# Side-chain swaps in a minibinder against PTS fructose transporter subunit IIA

The target was PTS fructose transporter subunit IIA from Gammaproteobacteria.

Target sequence: MNIASLLSPKSVLCKHSSSSKKRLLEDMAEYICKQYTELDSNTVFRALISREKLGSTSIGNGIAIPHCRIPQCNKTIGMLVTLDQGIEFNAIDNQNVDIIFTLLVPEGANDKHLQTLACIAETLSNDVILNNIRHAQQSEELLQVLQ

Starting binder: MKFLKLKFKVEGEDFVLFLPAKSKKEGPAVVLKEEEEPHFFPIERLSENKFRVKIKFEGKEYEVEVENPEIVN

Predicted starting complex, target first:
Amino acid sequence: MNIASLLSPKSVLCKHSSSSKKRLLEDMAEYICKQYTELDSNTVFRALISREKLGSTSIGNGIAIPHCRIPQCNKTIGMLVTLDQGIEFNAIDNQNVDIIFTLLVPEGANDKHLQTLACIAETLSNDVILNNIRHAQQSEELLQVLQ
Amino acid sequence: MKFLKLKFKVEGEDFVLFLPAKSKKEGPAVVLKEEEEPHFFPIERLSENKFRVKIKFEGKEYEVEVENPEIVN
């Protein structure tokens, strides 16, 4: 699959500012829930934080893929953020994270959701794609890198 | 798109590895203990059908060779 299919122009933020993992996840939850009003921002935020407590969602090289199941979620929702300054994410390679792809999935997920996570990780492990993501200066440009 | 699904055991517990069939030689892949949340752990492709996966389980690190993938759509 092309992971751009999980995104829309309104679910991409380029060069966002955040000081911490917790603040970032809170900001992302708020932003997503402005676009998907059936979802509750506090519920999404708590689910993302709870998943992080089981182990960092960083995959190395400055990339994290936060993900969780949301009961009110009726389809898979993606959001891509790049940061103007990398933040601490408890990454195994001790690199600050500046690329975050968040995935919200319906409760009752199956192998399809695992396959989606695998596609995101594979795409974001491509050095050419990463270089283009980091050079994007605005959201439209960033979305086009994945298209 | 085709995916590879590989089942393996660590300390008697069942795990599943997921990755795209045409994935790169090394990098992060999706791993989960059955019925638990997925995690990302590094893998190295040893051959077309064989992988080495490095996982952290209950505070300990393991390297496991897994093979004979199931192809899933």
């Amino acid at each position: 699959m092309n992971i751009a299919s999980l995104l829309s122009p309104k679910s991409v933020l380029c060069k966002h500012s955040s000081s911490s993992k917790k603040r970032l996840l809170e900001d992302m939850a708020e932003y997503i829930c402005k676009q998907y009003t059936e979802l509750d921002s506090n519920t999404v935020f708590r689910a993302l934080i709870s998943r992080e407590k089981l182990g960092s969602t960083s995959i190395g090289n400055g990339i994290a893929i936060p993900h969780c199941r949301i009961p009110q979620c009726n389809k898979t929702i993606g959001m891509l953020v790049t940061l103007d300054q990398g933040i601490e994410f408890n990454a195994i390679d001790n690199q600050n994270v500046d690329i975050i792809f968040t995935l919200l999935v319906p409760e009752g997920a199956n192998d399809k959701h695992l396959q989606t996570l695998a596609c995101i990780a594979e795409t974001l492990s491509n050095d050419v794609i990463l270089n283009n993501i980091r050079h994007a200066q605005q959201s439209e440009e960033l979305l086009q890198v994945l298209q | 798109m085709k995916f590879l699904k590989l089942k393996f055991k660590v300390e008697g517990e069942d795990f599943v590895l997921f990755l795209p069939a045409k994935s790169k030689k090394e990098g992060p892949a999706v791993v989960l203990k059955e019925e638990e949340e997925p995690h990302f752990f590094p893998i190295e492709r040893l051959s077309e059908n064989k992988f080495r996966v490095k996982i952290k389980f209950e505070g300990k690190e393991y390297e496991v060779e897994v093979e004979n993938p199931e192809i899933v759509n």

All structures and effects on binding were computed predictions, and none was measured.

## p.Lys5Arg/p.Lys22Asn/p.Phe40Trp

These swaps likely made the binder much looser than the parent, meaning the best design so far, here the starting one. Arg5 lost the salt bridge Lys5 had made with target Asp111, and Asn22 made no steady contact. The larger Trp40 reached target Thr57 but left His67. No single swap could be blamed.

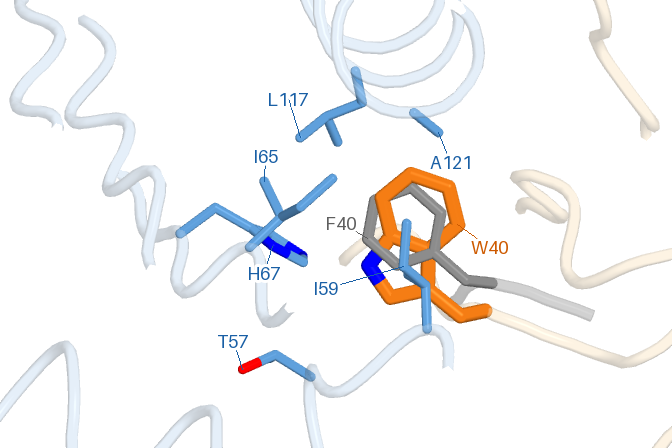
p.Phe40Trp near target Ile59, Ile65 and His67, with the old side chain gray, the new one orange and target residues blue. In every panel, a dashed line is a polar contact in that particular model; some don't hold up in repeat predictions, and the text doesn't count them.

## p.Phe18Tyr/p.Pro28Ser/p.Phe40Tyr

This variant was predicted to engage the target far less strongly than the parent. Tyr18 added a hydrogen bond to target Asp111, and Tyr40 bonded to target His67 and the Ile65 backbone. However, Tyr40 left target Leu117 and Ala121, and Ser28 only grazed target Ile59. The polar gains apparently did not repay the lost nonpolar packing.

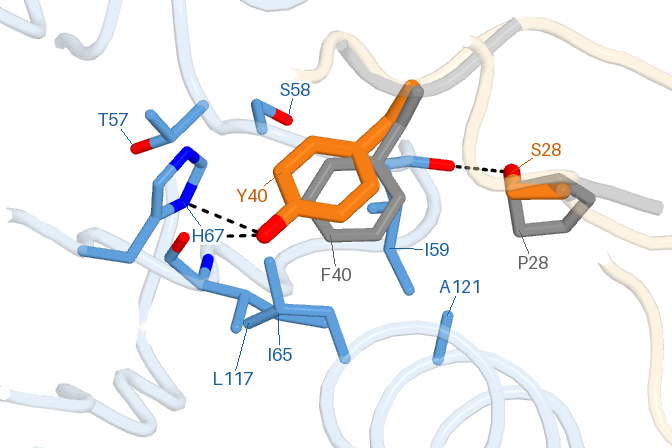
p.Phe40Tyr and p.Pro28Ser near target Ile59, Ile65 and His67.

## p.Lys5Arg/p.Glu37Arg

Once these swaps were made, the modelled grip was much looser than the parent's. Arg5 again lacked the salt bridge to target Asp111. Arg37 still lay against target Arg51 and Leu54 but forfeited the bridge to Arg69. A positive charge between those target arginines was plausibly repelled.

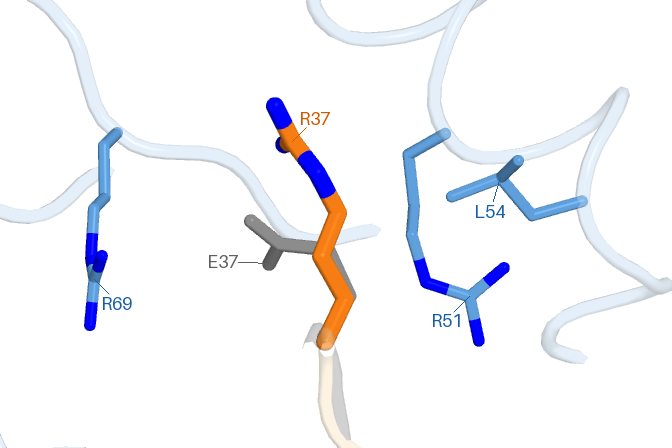
p.Glu37Arg near target Arg51, Leu54 and Arg69.

## p.Lys22Glu

With this swap, predicted affinity fell below the parent's. Lys22 had only brushed target Glu122, and Glu22 made no steady contact. Binder Lys24 lost its salt bridge to Glu122, while Ser23 gained a hydrogen bond there. The effect may have been indirect, through rearrangement of this binder loop.

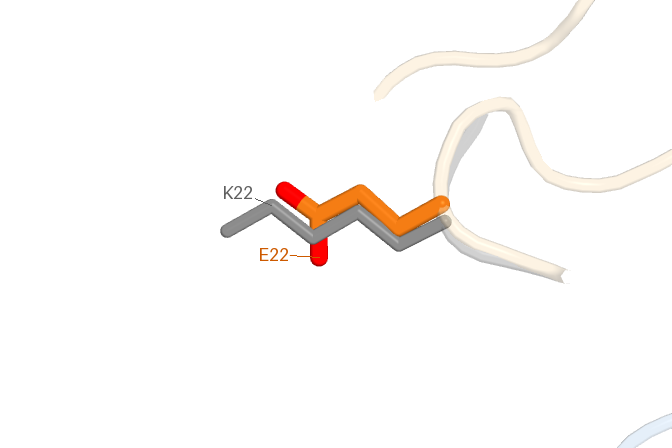
p.Lys22Glu, with no target residue close enough to draw.

## p.Phe3Trp/p.Glu37Trp

This pair likely made the binder far looser than the parent, and no reliable complex emerged. Binder Phe3 had rested on the target helix at Gln115, Ala118 and Cys119, and Glu37 had paired with target Arg69. Either tryptophan might have been too bulky.

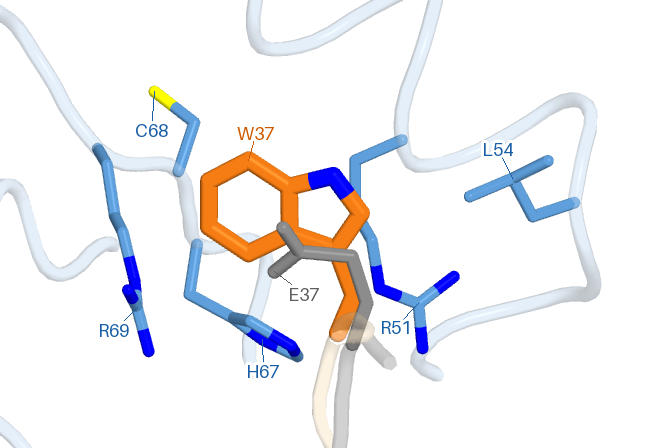
p.Glu37Trp near target Arg51, Leu54 and Arg69.

## p.Phe3Arg/p.Phe18Tyr/p.Phe40His

This variant was expected to engage the target much less strongly than the parent, and its placement was uncertain. Each swap made a target-facing phenylalanine more polar. Burying polar groups costs hydration, a possible explanation that no dependable contacts could confirm.

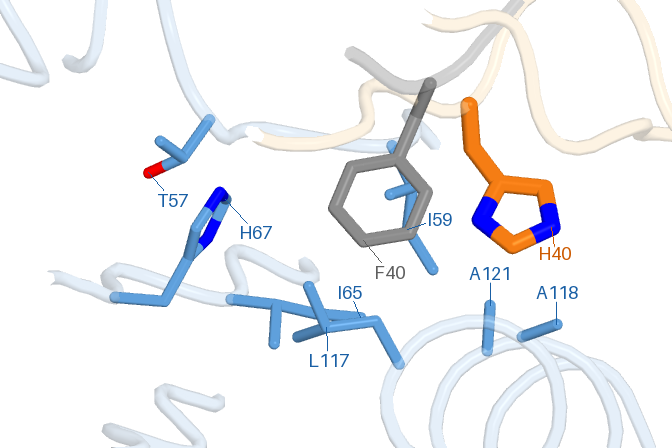
p.Phe40His near target Ile59, Ile65 and Leu117.

## p.Phe18Ile

After this swap, the modelled grip was about as tight as the parent's, and the parent was retained. Ile18 kept target Leu114 but gave up Asp111 and Gln115. The aromatic ring thus seemed dispensable here.

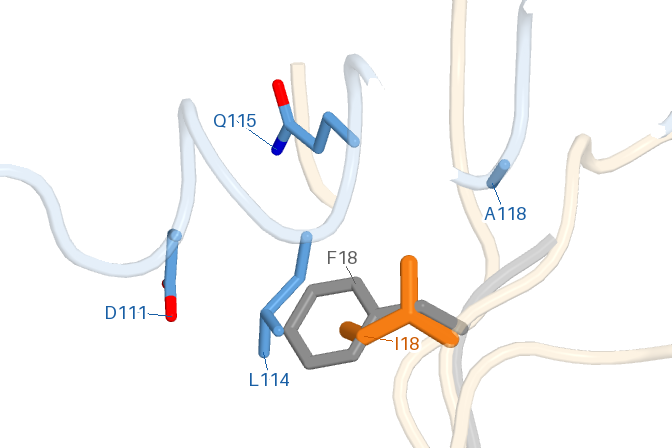
p.Phe18Ile near target Asp111, Leu114 and Gln115.

## p.Phe18Ile/p.Pro20Ala/p.Lys22Glu

With these swaps, predicted affinity rose, and the variant became the parent. Ile18 lay against target Leu114 and Gln115, Ala20 kept target Glu122 but left Ala118, and Glu22 had no steady partner. The contacts did not explain the gain.

Alone, p.Phe18Ile had been neutral and p.Lys22Glu unfavorable, which pointed to Ala20 or to the combination. Proline lacks a backbone NH and often strains a strand, so its removal may have helped the binder's sheet.

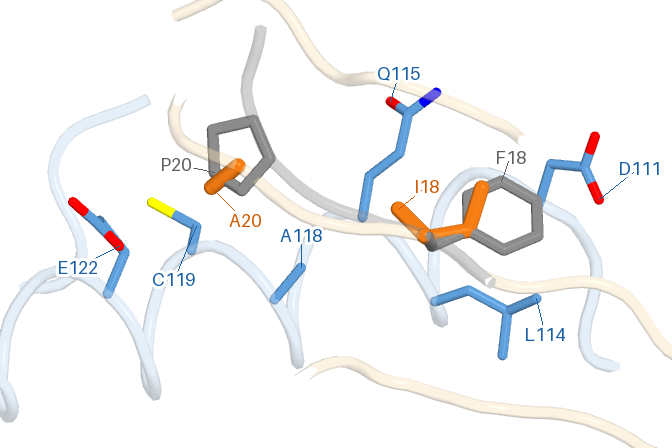
p.Phe18Ile and p.Pro20Ala near target Leu114, Gln115 and Glu122.

## p.Met1Lys/p.Glu37Met/p.Pro38Glu

These swaps likely made the binder much looser than the parent, with no trustworthy binding arrangement. Met1 had touched target Cys119, and Glu37 had bridged to target Arg69. Pro38 had nestled against target His67, Leu114 and Leu117, its backbone hydrogen-bonded to Arg51 and His67. A flexible, charged residue plausibly suited that spot poorly.

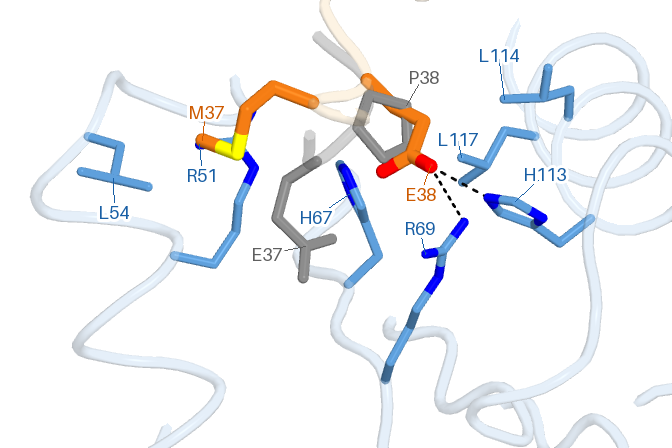
p.Pro38Glu and p.Glu37Met near target Arg51, His67, Arg69 and Leu117.

## p.Phe3Tyr/p.Ile18Gln/p.His39Gln

This variant was predicted to engage the target less strongly than the parent. Tyr3 lost target Cys119, Gln18 lost target Gln115, and Gln39 lacked the hydrogen bond from His39 to target Arg51. Binder Glu37 shifted from target Leu54 toward Cys68 and Arg69, apparently without compensating.

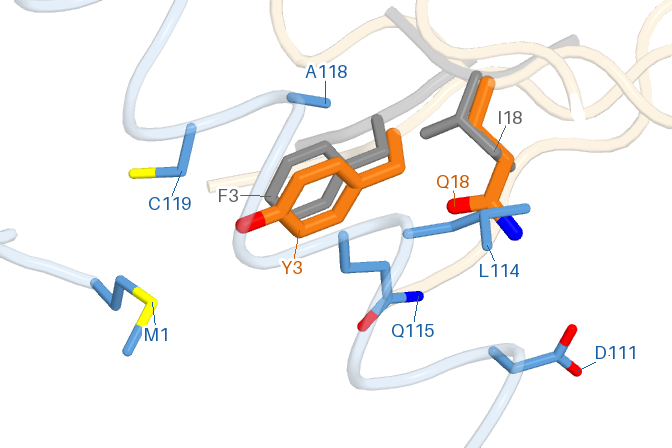
p.Phe3Tyr and p.Ile18Gln near target Leu114, Gln115 and Cys119.

## p.Glu26Lys

Once this swap was made, the expected grip matched the parent's, and the swap was not kept. Neither side chain touched the target steadily, which probably explained the tolerance of a charge reversal. Binder Asn73 gained a backbone hydrogen bond to target Gln115 without evident benefit.

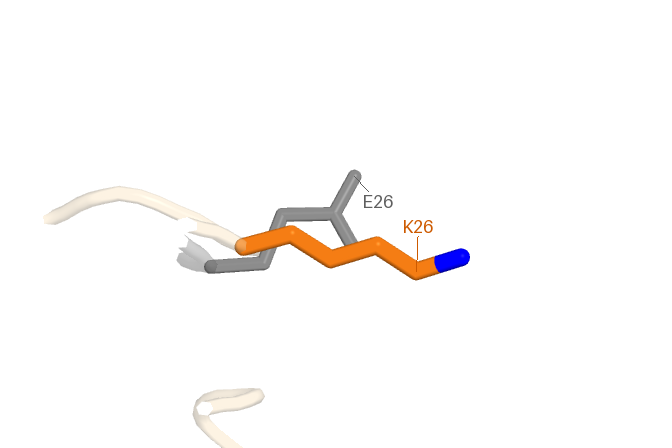
p.Glu26Lys, with no target residue within drawing range.

## p.Ile18Thr/p.Leu19Val/p.Glu35Met

With these swaps, predicted affinity fell far below the parent's. Thr18 retained its partners, Val19 remained marginal, and Met35 lost a faint contact with target Arg69. Elsewhere, binder Val30, Leu32 and His39 lost contacts with target Ala118, Leu114 and Arg51, respectively, suggesting that the sheet sat less snugly.

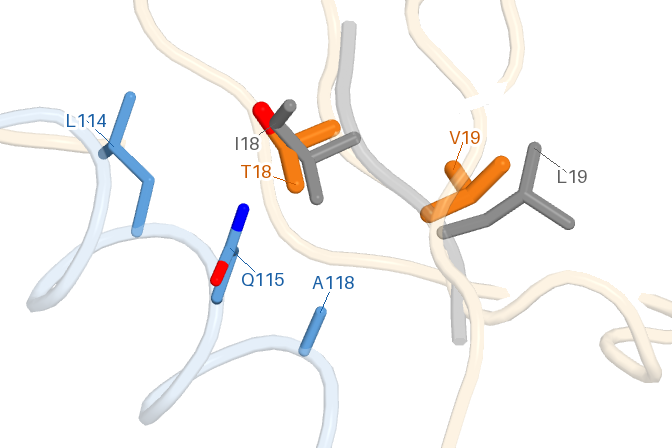
p.Ile18Thr and p.Leu19Val near target Leu114, Gln115 and Ala118.

## p.Glu36Asp/p.Phe40Leu/p.Asn73Ser

These swaps likely left the binder neither tighter nor looser than the parent, which stayed. Asp36 lost a backbone hydrogen bond to target Arg69, and Ser73, like Asn73, skimmed target Gln115. Leu40 left target His67 and Ala121 but held Ile59, Ile65 and Leu117, perhaps the essential part of this hydrophobic patch.

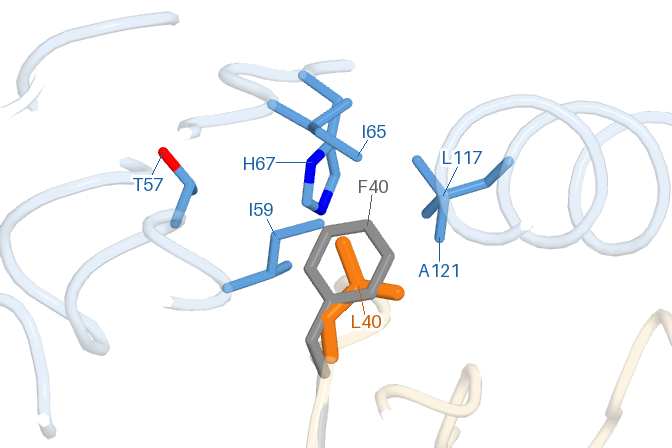
p.Phe40Leu near target Ile59, Ile65 and Leu117.

## p.Leu32Gln/p.Glu37Tyr

This variant was computed to engage the target more strongly than the parent and replaced it. Gln32 touched target Leu114, as Leu32 had. Tyr37 gave up the salt bridge but spread across target Arg51, Leu54, Cys68 and Arg69, hydrogen-bonding to the Arg69 backbone. Binder Glu35 also gained a backbone bond to Arg69, and Phe40 reached target Thr57. A flat ring with a hydroxyl can both pack against arginines and bond nearby, although neither swap was tested alone.

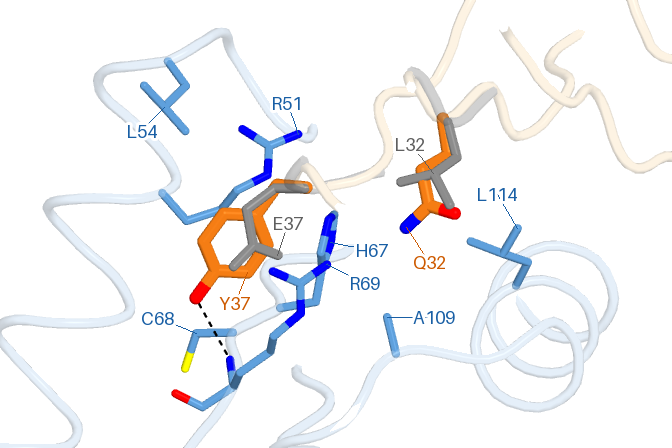
p.Glu37Tyr and p.Leu32Gln near target Arg51, Cys68, Arg69 and Leu114.

## p.Ile18Phe/p.Ala20Pro/p.Gln32Leu

Once these reversions were made, the modelled grip was far looser than the parent's. Phe18 regained target Asp111, Pro20 regained target Ala118, and Leu32 stayed on target Leu114, while binder Glu35 lost its backbone bond to target Arg69. The contacts explained little of so large a drop, which occurred with Tyr37 still present.

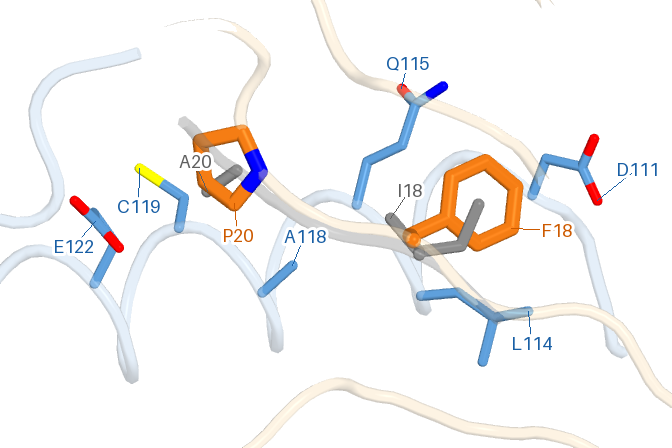
p.Ile18Phe and p.Ala20Pro near target Asp111, Ala118 and Glu122.

## p.Ile18Phe/p.Tyr37His

With this pair, predicted affinity stayed about level, and the parent was kept. Phe18 again reached target Asp111. His37 held only target Arg51 and Leu54, and binder Glu35 and Glu36 lost their backbone bonds to target Arg69. Unless the swaps offset each other, Tyr37's extra contacts were dispensable, and the preceding step's drop owed more to Pro20 or Leu32 than to Phe18.

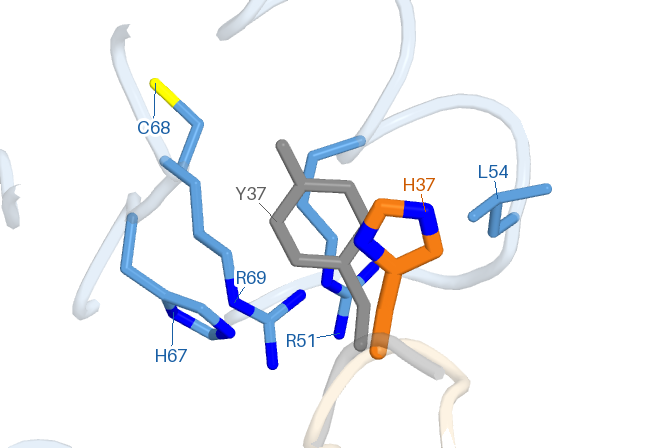
p.Tyr37His near target Arg51, Leu54 and Arg69.

## p.Asn73Ala

This swap likely made the binder neither tighter nor looser than the parent and was not carried forward. The terminal residue lost its backbone hydrogen bond to target Gln115, a bond that may be worth little at a mobile chain end.

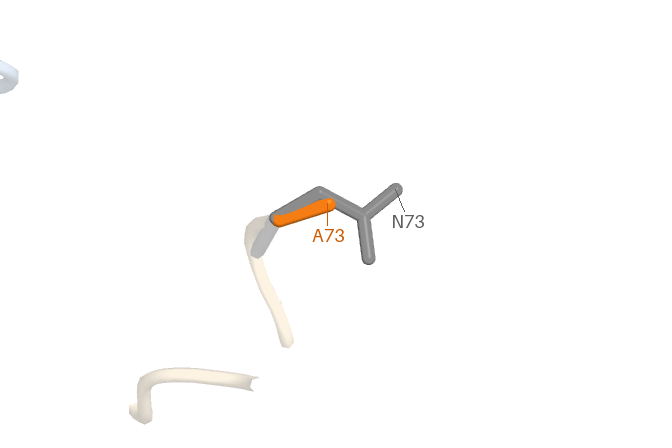
p.Asn73Ala, with no target residue near enough to show.

## p.Pro28Ile

This variant was predicted to engage the target more strongly than the parent and was adopted. Pro28 had touched only target Ile59, whereas Ile28 also reached Ala121. Binder Ser23 gained a hydrogen bond to target Glu122. Isoleucine favors strands and probably covered this nonpolar surface more fully.

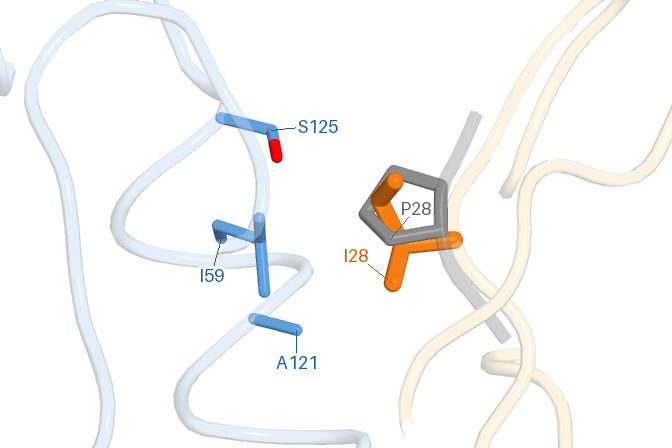
p.Pro28Ile near target Ile59, Ala121 and Ser125.

## The resulting design and the target's preferences

The best design carried p.Phe18Ile/p.Pro20Ala/p.Lys22Glu/p.Pro28Ile/p.Leu32Gln/p.Glu37Tyr. It was predicted to bind far better than the starting design, with a confidently modelled interface.

Final binder: MKFLKLKFKVEGEDFVLILAAESKKEGIAVVQKEEEYPHFFPIERLSENKFRVKIKFEGKEYEVEVENPEIVN

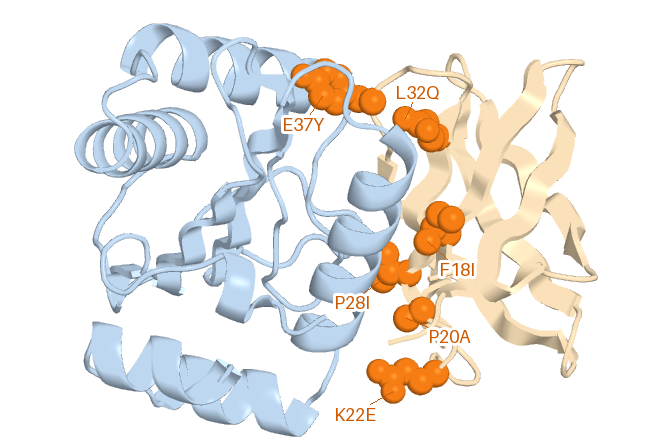
The final complex, with the target pale blue, the binder pale orange and side chains differing from the start as orange spheres.

The predictions favored nonpolar binder side chains over the target helix from Leu114 to Ala121 and the adjoining Ile59 and Ile65. These were Phe3, isoleucine or phenylalanine at 18, Val30, Pro38, phenylalanine or leucine at 40, and Ile28, the only gain isolated to one swap. Beside target Arg51 and Arg69, they favored tyrosine or possibly histidine at binder position 37, with His39 hydrogen-bonded to Arg51. Binder Ala20 and Gln32 appeared worth keeping, although their contacts did not show why.

The predictions disfavored variants with proline restored at binder position 20, arginine at 5, arginine or tryptophan at 37, a charge at 38, or bulkier or more polar residues at 3 and 40, though all of these came in combined swaps. Binder positions 26 and 73 tolerated the changes tried, and extra hydrogen bonds did not reliably improve predicted binding.